The target was a protein from Thermoprotei archaea containing a polymerase beta nucleotidyltransferase domain. Its binding site combined helices, strands and loops, with exposed aromatic and aliphatic side chains among polar ones. The starting design was an 85-residue minibinder that presented a beta sheet to this surface. All structures and binding outcomes were computational estimates, and none was measured.

Target sequence: MSLNVERRERFTFYKLSNGEKEKVLREILDFLKDVNDILLIVLFGSFVKDKSFRDIDIGIYVKGVHDFLNYKFMLEGKLEKITGYPIDIKILNYAPPWFVKRMLEEGVIVYEKIEGLSVKIYKKALDEMYLDKN

Starting binder sequence: MTLIMLKAKFSYGDEDYYVVVLYSKSSGRLFVEVYAEDGSVLTLSKEFPDLDEDEIADAAIDIIEELLGDMDEEEKPKLSGAVID

Computed backbone of the complex, before any changes:
């Protein structure tokens, strides 16, 4: 078995004014909302919570995507070219229920294509957590 | 176009973790996401051409050990999952 080791990344911290963050957010939303597969977009992590950040964490919920890994990397590459910042896409469809719950509680929902979808996803995550404990 | 996804809950040290392993047969890319209790996620990606499911699990365990530290056999997650078409 042949191994390729990727370097640890994202040693740079960025600081943006509120106006600069708004510009970056618009670039992200303009791109992602035109992608028909994407039903929910959530911003989370240090970009929304802190003065500095190493990357922009974006949670998405998708429909009709079969290769999540290729999709994740494709979106990250395109958005990094558009925004100039490292992007970390988390696809909620396969994320652990407690992570989905926390992201929806602490993150900022910036796009929801289907009314009520975030609530349905949240309730599903709660149900999965409850079943796991019982 | 074939994606293999393996998942597990496991404990290491005094903490509980959740891991998701993604393998793309077309690119040979293996991607491991380790979710910690505090909400942080440790990730590492490596390339391995032509892995079968057992080989994917073994390679993923090696990556998890790179991210968290050496594991006894009983600490190693029991990865299971499905093919995503």
């Amino acid at each position: 078995m042949s191994l390729n080791v990727e370097r640890r990344e994202r040693f740079t911290f960025y600081k943006l004014s509120n106006g600069e963050k708004e510009k970056v957010l618009r670039e992200i939303l303009d791109f992602l909302k035109d992608v028909n597969d994407i039903l929910l977009i959530v911003l989370f992590g240090s970009f929304v919570k802190d003065k500095s950040f190493r990357d922009i964490d974006i949670g998405i919920y998708v429909k009709g995507v079969h290769d999540f890994l290729n999709y994740k990397f494709m979106l990250e590459g395109k958005l990094e070219k558009i925004t100039g910042y490292p992007i970390d896409i988390k696809i909620l469809n396969y994320a652990p229920p407690w992570f989905v719950k926390r992201m929806l509680e602490e993150g900022v929902i910036v796009y929801e294509k289907i009314e009520g979808l975030s609530v349905k996803i949240y309730k599903k995550a709660l149900d999965e957590m409850y079943l796991d404990k019982n | 176009m074939t994606l293999i996804m393996l998942k597990a809950k496991f404990s290491y040290g005094d903490e509980d973790y959740y891991v998701v392993v993604l393998y793309s047969k077309s690119s040979g890319r293996l991607f491991v996401e380790v979710y910690a209790e505090d909400g942080s996620v440790l990730t590492l990606s490596k390339e391995f051409p032509d892995l079968d499911e057992d080989e994917i699990a073994d390679a993923a365990i090696d990556i998890i050990e790179e991210l968290l530290g050496d594991m006894d056999e009983e600490e190693k997650p029991k990865l299971s999952g499905a093919v995503i078409d």

## Step 1: Positions 3, 35 and 48

Mutating binder leucine 3 to lysine, tyrosine 35 to valine and phenylalanine 48 to methionine made predicted affinity fall sharply. No reliable complex emerged. Leu3 had rested against target Asp67 and Phe68, Tyr35 against target Pro96, Trp98 and Phe99, and Phe48 against target Met1. Lost hydrophobic packing was a plausible cause, although no single mutation could be blamed.

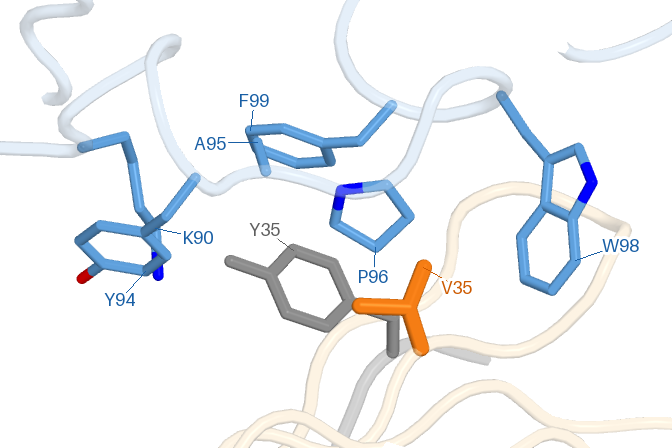
Tyrosine 35 to valine beside target Pro96, Trp98 and Phe99, with old side chains gray, new ones orange and target residues blue. These views use one predicted model apiece and draw its polar contacts as dashes; the description keeps to bonds found in a majority of the models.

## Step 2: Positions 3, 33 and 35

The combination of leucine 3 to methionine, glutamate 33 to glutamine and tyrosine 35 to arginine was strongly disfavored by the calculation. The binder's placement was again uncertain. Glu33, in the third strand, had hydrogen-bonded to target Tyr94, and charged arginine was probably a poor substitute for Tyr35 against nonpolar rings.

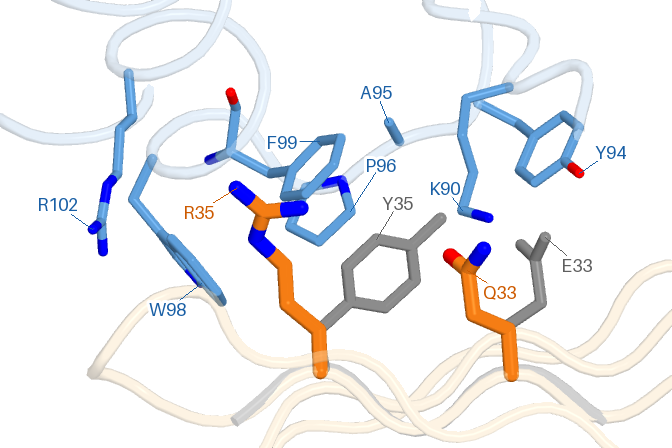
Tyrosine 35 to arginine and glutamate 33 to glutamine, overlaid on the earlier pose near target Tyr94, Trp98 and Phe99.

## Step 3: Positions 3, 7 and 31

With leucine 3 to threonine, lysine 7 to arginine and phenylalanine 31 to glutamine, predicted affinity fell. Thr3 hydrogen-bonded to target Asp67 but gave up Phe68, while Gln31 kept target Leu69 but lost Lys72 and Phe73. Arg7 found no lasting partner, and the salt bridge from binder Lys9 to target Asp132 disappeared. The new polar contact apparently could not offset the lost packing.

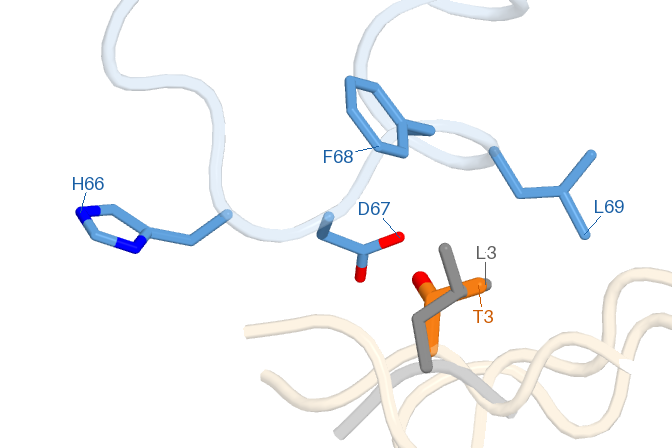
Leucine 3 to threonine near target Asp67 and Phe68.

## Step 4: Position 5

Methionine 5 to tyrosine, in the first strand, lowered predicted affinity. Methionine had packed against target Phe68 and Tyr94, whereas tyrosine only grazed Tyr94. The binder shifted, reaching target Leu3 through its Leu42 but losing the interactions of Glu33 and Lys9. A rigid ring seemingly fitted this space less well than a flexible chain.

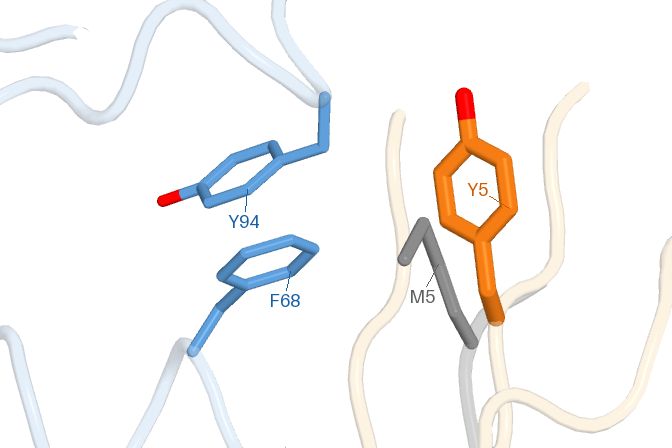
Methionine 5 to tyrosine beside target Phe68 and Tyr94.

## Step 5: Positions 8, 29 and 31

Predicted affinity held steady after alanine 8 to glutamate, arginine 29 to lysine and phenylalanine 31 to leucine. Position 8 stayed clear of the target. Lys29 and Leu31 preserved the packing on the target helix bearing Leu69 and Phe73, and binder Glu33 gained a salt bridge to target Lys72. Position 31 thus appeared not to require a ring.

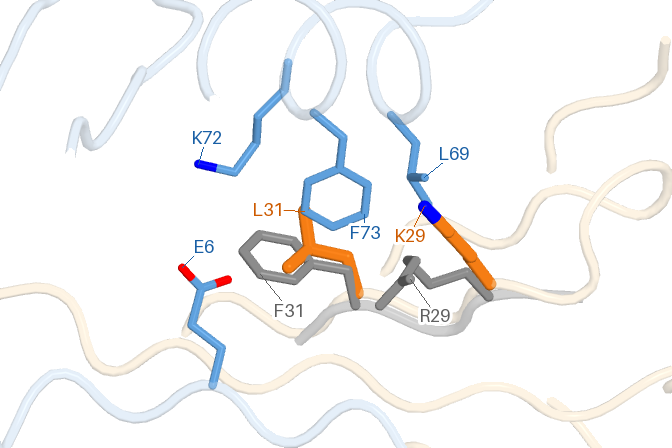
Phenylalanine 31 to leucine and arginine 29 to lysine against target Leu69, Lys72 and Phe73.

## Step 6: Position 85

Aspartate 85 to asparagine, at the binder's C-terminus, made little difference to the calculation. A backbone hydrogen bond to target His66 dwindled to a marginal contact, suggesting that it had contributed little.

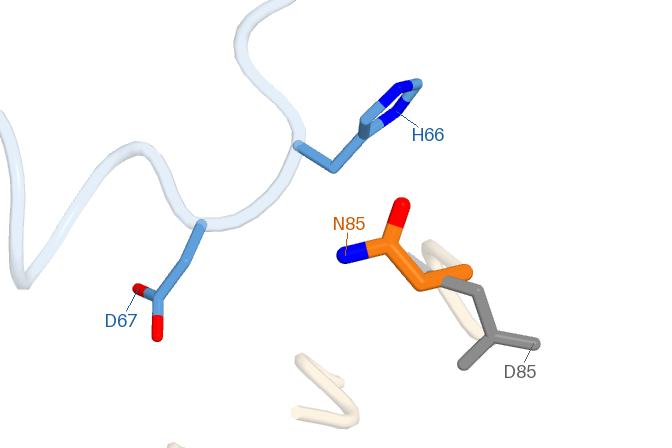
Aspartate 85 to asparagine near target His66 and Asp67.

## Step 7: Position 31

Phenylalanine 31 to tyrosine left predicted affinity essentially unchanged. The ring still lay against target Leu69, Lys72 and Phe73, and the added hydroxyl brought no evident benefit.

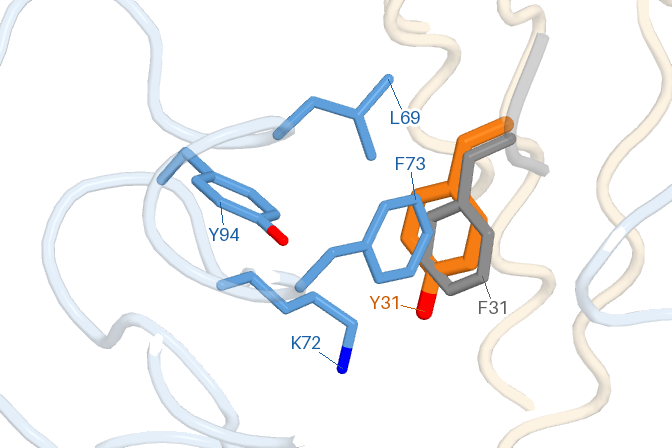
Phenylalanine 31 to tyrosine beside target Leu69, Lys72 and Phe73.

## Step 8: Position 51

Leucine 51 to arginine raised predicted affinity, and this variant became the best design so far. Neither side chain made steady contact with the target from this loop. Binder Ser24 newly packed against target Leu69, but the contacts did not explain how the mutation helped.

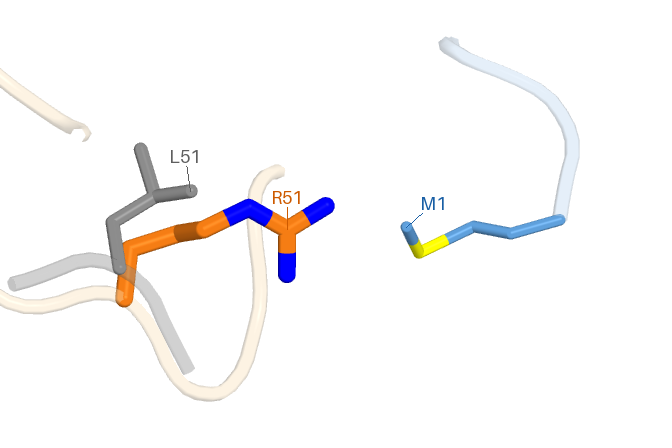
Leucine 51 to arginine, shown with target Met1.

## Step 9: Position 27

On the Arg51 background, serine 27 to aspartate was disfavored by the calculation. Both residues hydrogen-bonded to target Asn70, but neighboring binder Ser24 lost its own bond to that asparagine. The larger, charged side chain may have disturbed the loop's polar network.

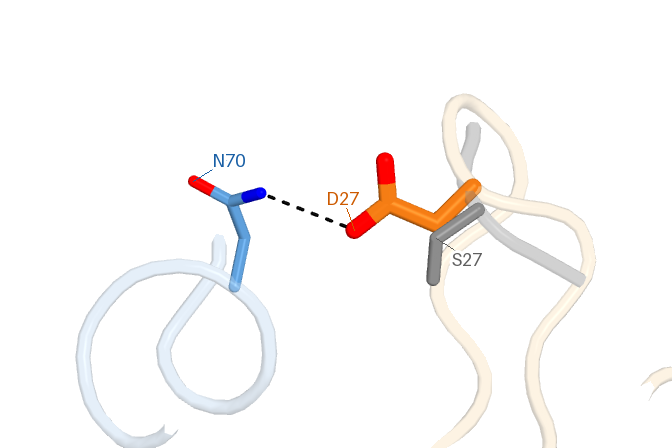
Serine 27 to aspartate beside target Asn70.

## Step 10: Position 9

Reversing a charge with lysine 9 to glutamate hardly moved predicted affinity. The salt bridge to target Asp132 gave way to neighboring negative charges. This indifference suggested that losing the bridge had not caused the declines in steps 3 and 4.

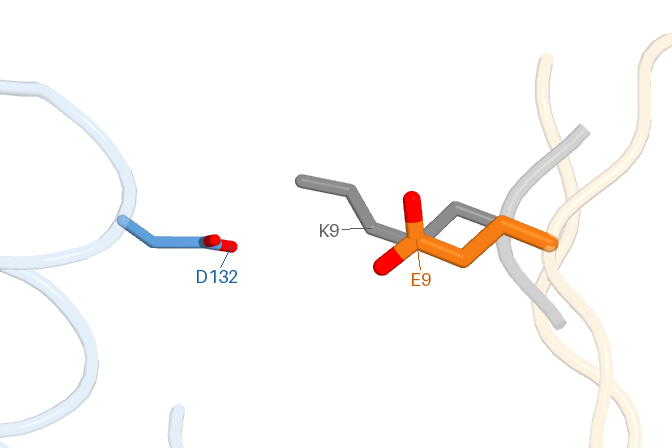
Lysine 9 to glutamate near target Asp132.

## Step 11: Positions 22, 31 and 85

Leucine 22 to phenylalanine, phenylalanine 31 to tyrosine and aspartate 85 to lysine together caused a large fall in predicted affinity. Phe22 added target Phe68 to its contacts with Leu69 and Tyr94, but the binder shifted. Its Leu3 and Met5 both lost Phe68, and Met5 also lost Tyr94, despite gains near target Lys90 and Ala95. Tyr31 had been tolerated alone, and Lys85 merely brushed target His66, so crowding by Phe22 was the likeliest explanation.

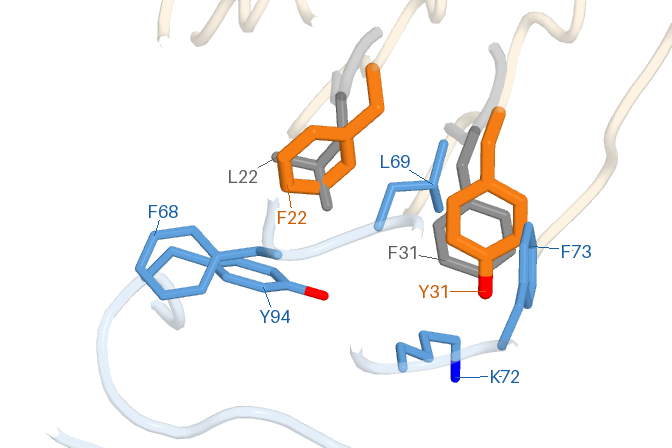
Leucine 22 to phenylalanine and phenylalanine 31 to tyrosine among target Phe68, Leu69, Phe73 and Tyr94.

## Step 12: Position 48

The calculation was indifferent to phenylalanine 48 to tyrosine. In this background, neither ring engaged the target consistently. Binder Lys7 lost a hydrogen bond to the backbone of target Tyr94 without apparent cost.

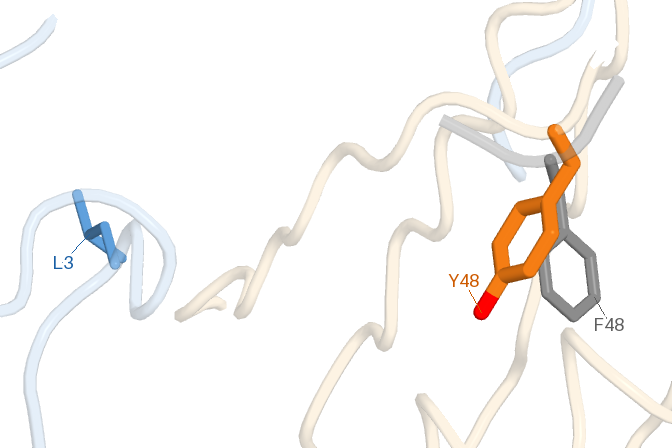
Phenylalanine 48 to tyrosine, shown with target Leu3.

## Step 13: Positions 9, 45 and 71

Predicted affinity stayed level with lysine 9 to glutamate, serine 45 to threonine and methionine 71 to leucine. Thr45 packed against target Phe73, which serine had scarcely reached, but binder Ser24 lost its packing on target Leu69. Glu9 again lay near target Asp132, and position 71 remained outside the interface.

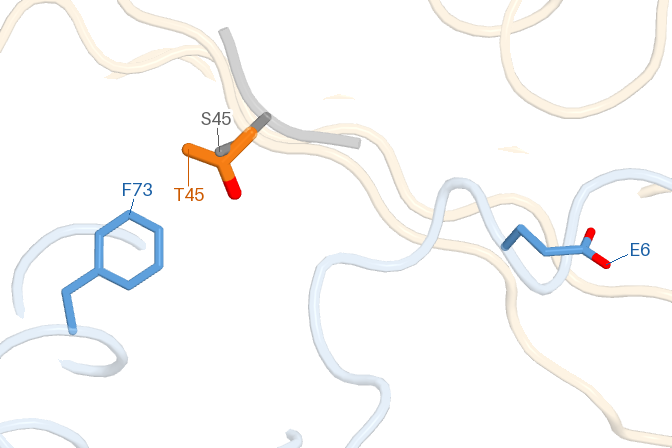
Serine 45 to threonine near target Glu6 and Phe73.

## Step 14: Positions 5, 29 and 46

Methionine 5 to glutamate, arginine 29 to glutamine and lysine 46 to isoleucine brought a steep fall in predicted affinity. Gln29 retained target Phe73, Ile46 gained target Leu3, and binder Glu66 formed a backbone hydrogen bond with target Arg7. However, Ser24 lost target Leu69, and Glu5 lost target Phe68 and nearly all contact with Tyr94. As in step 4, removing the methionine's packing probably mattered most.

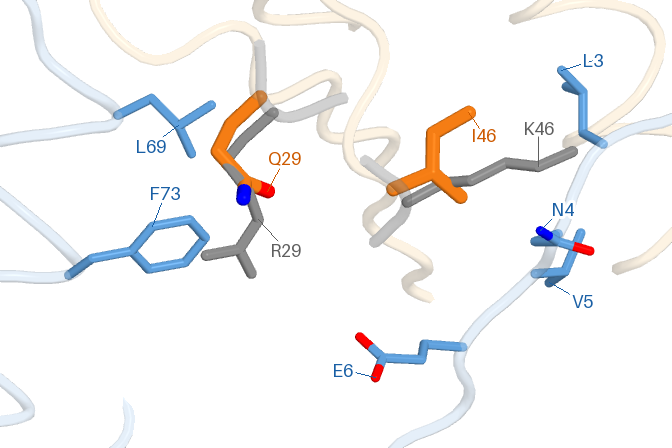
Arginine 29 to glutamine and lysine 46 to isoleucine, with target Leu3, Leu69 and Phe73.

## Step 15: Positions 1, 18 and 40

Methionine 1 to serine, tyrosine 18 to phenylalanine and serine 40 to threonine were jointly favored by the calculation, giving a new best design so far. Ser1 hydrogen-bonded to target Asp67 and Thr40 packed against target Glu6, where their predecessors had lacked steady contacts. Phe18 retained target Pro96. The gain may have come from extending the interface, but individual contributions were not separated.

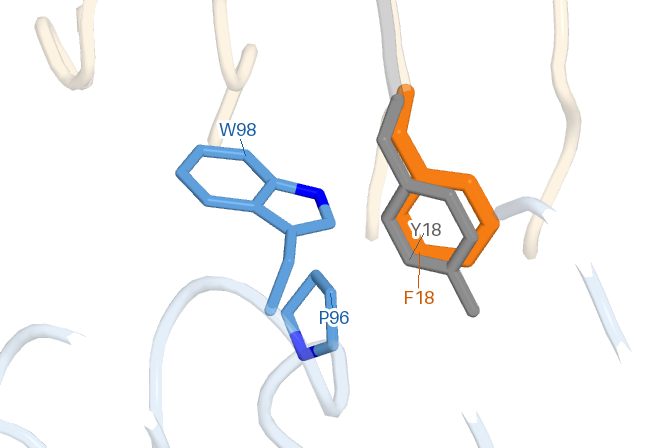
Tyrosine 18 to phenylalanine beside target Pro96 and Trp98.

## Step 16: Positions 24, 33 and 42

After serine 24 to arginine, glutamate 33 to valine and leucine 42 to alanine, predicted affinity fell sharply. No dependable binding arrangement was found. Ser24 had hydrogen-bonded to target Asp67 and Asn70, Glu33 had engaged target Lys90 and Tyr94, and Leu42 had packed against target Glu6. Arginine may have been too bulky, valine could not supply glutamate's polar bonds, and alanine offered less packing surface.

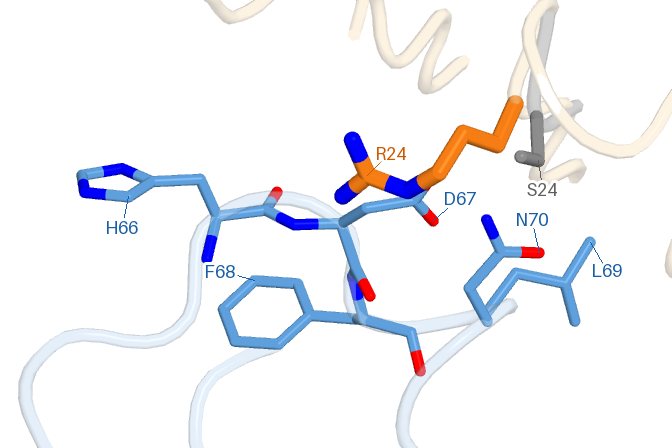
Serine 24 to arginine, overlaid on the earlier pose near target Asp67, Leu69 and Asn70.

## The final design

The best design overall came from step 15 and carried Ser1, Phe18, Thr40 and Arg51. Its predicted affinity was far above that of the start, and its interface was modelled with confidence.

Final binder sequence: STLIMLKAKFSYGDEDYFVVVLYSKSSGRLFVEVYAEDGTVLTLSKEFPDRDEDEIADAAIDIIEELLGDMDEEEKPKLSGAVID

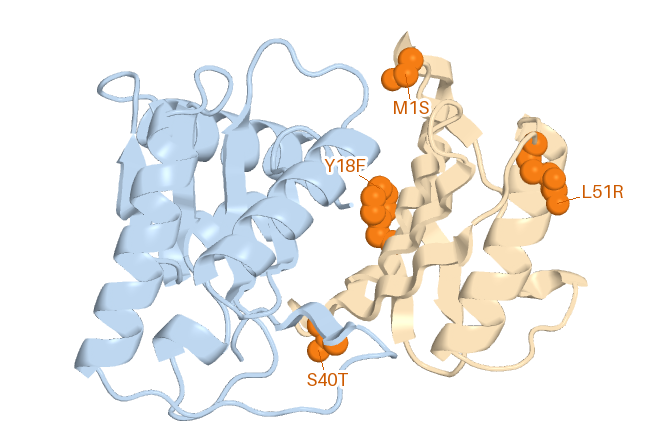
The final complex, with the target pale blue, the binder pale orange and side chains differing from the start as orange spheres.

Taken together, the predictions favored a hydrophobic sheet face, with binder Leu3, Met5, Val20 and Leu22 covering target Phe68, Leu69 and Tyr94. Position 31 accepted leucine, phenylalanine or tyrosine against the target helix. Aromatic residues at 18 and 35 covered target Pro96, with Tyr35 also reaching Trp98 and Phe99.

Around this core, the favored design placed serines at 1, 24, 26 and 27 to bond with target Asp67 or Asn70, and Glu33 to engage target Lys90 and Tyr94. Binder Gly39, Val41 and Thr43 paired through their backbones with the target strand at Asn4 and Glu6. Arg51 was favored for unclear reasons, while the charge at position 9 mattered little.

The clearest choices to avoid were tyrosine at 5 and aspartate at 27. On weaker evidence from combined mutations, the predictions also discouraged charge at 5, extra bulk at 22 or 24, glutamine at 31, and replacing Leu3, Glu33 or Tyr35.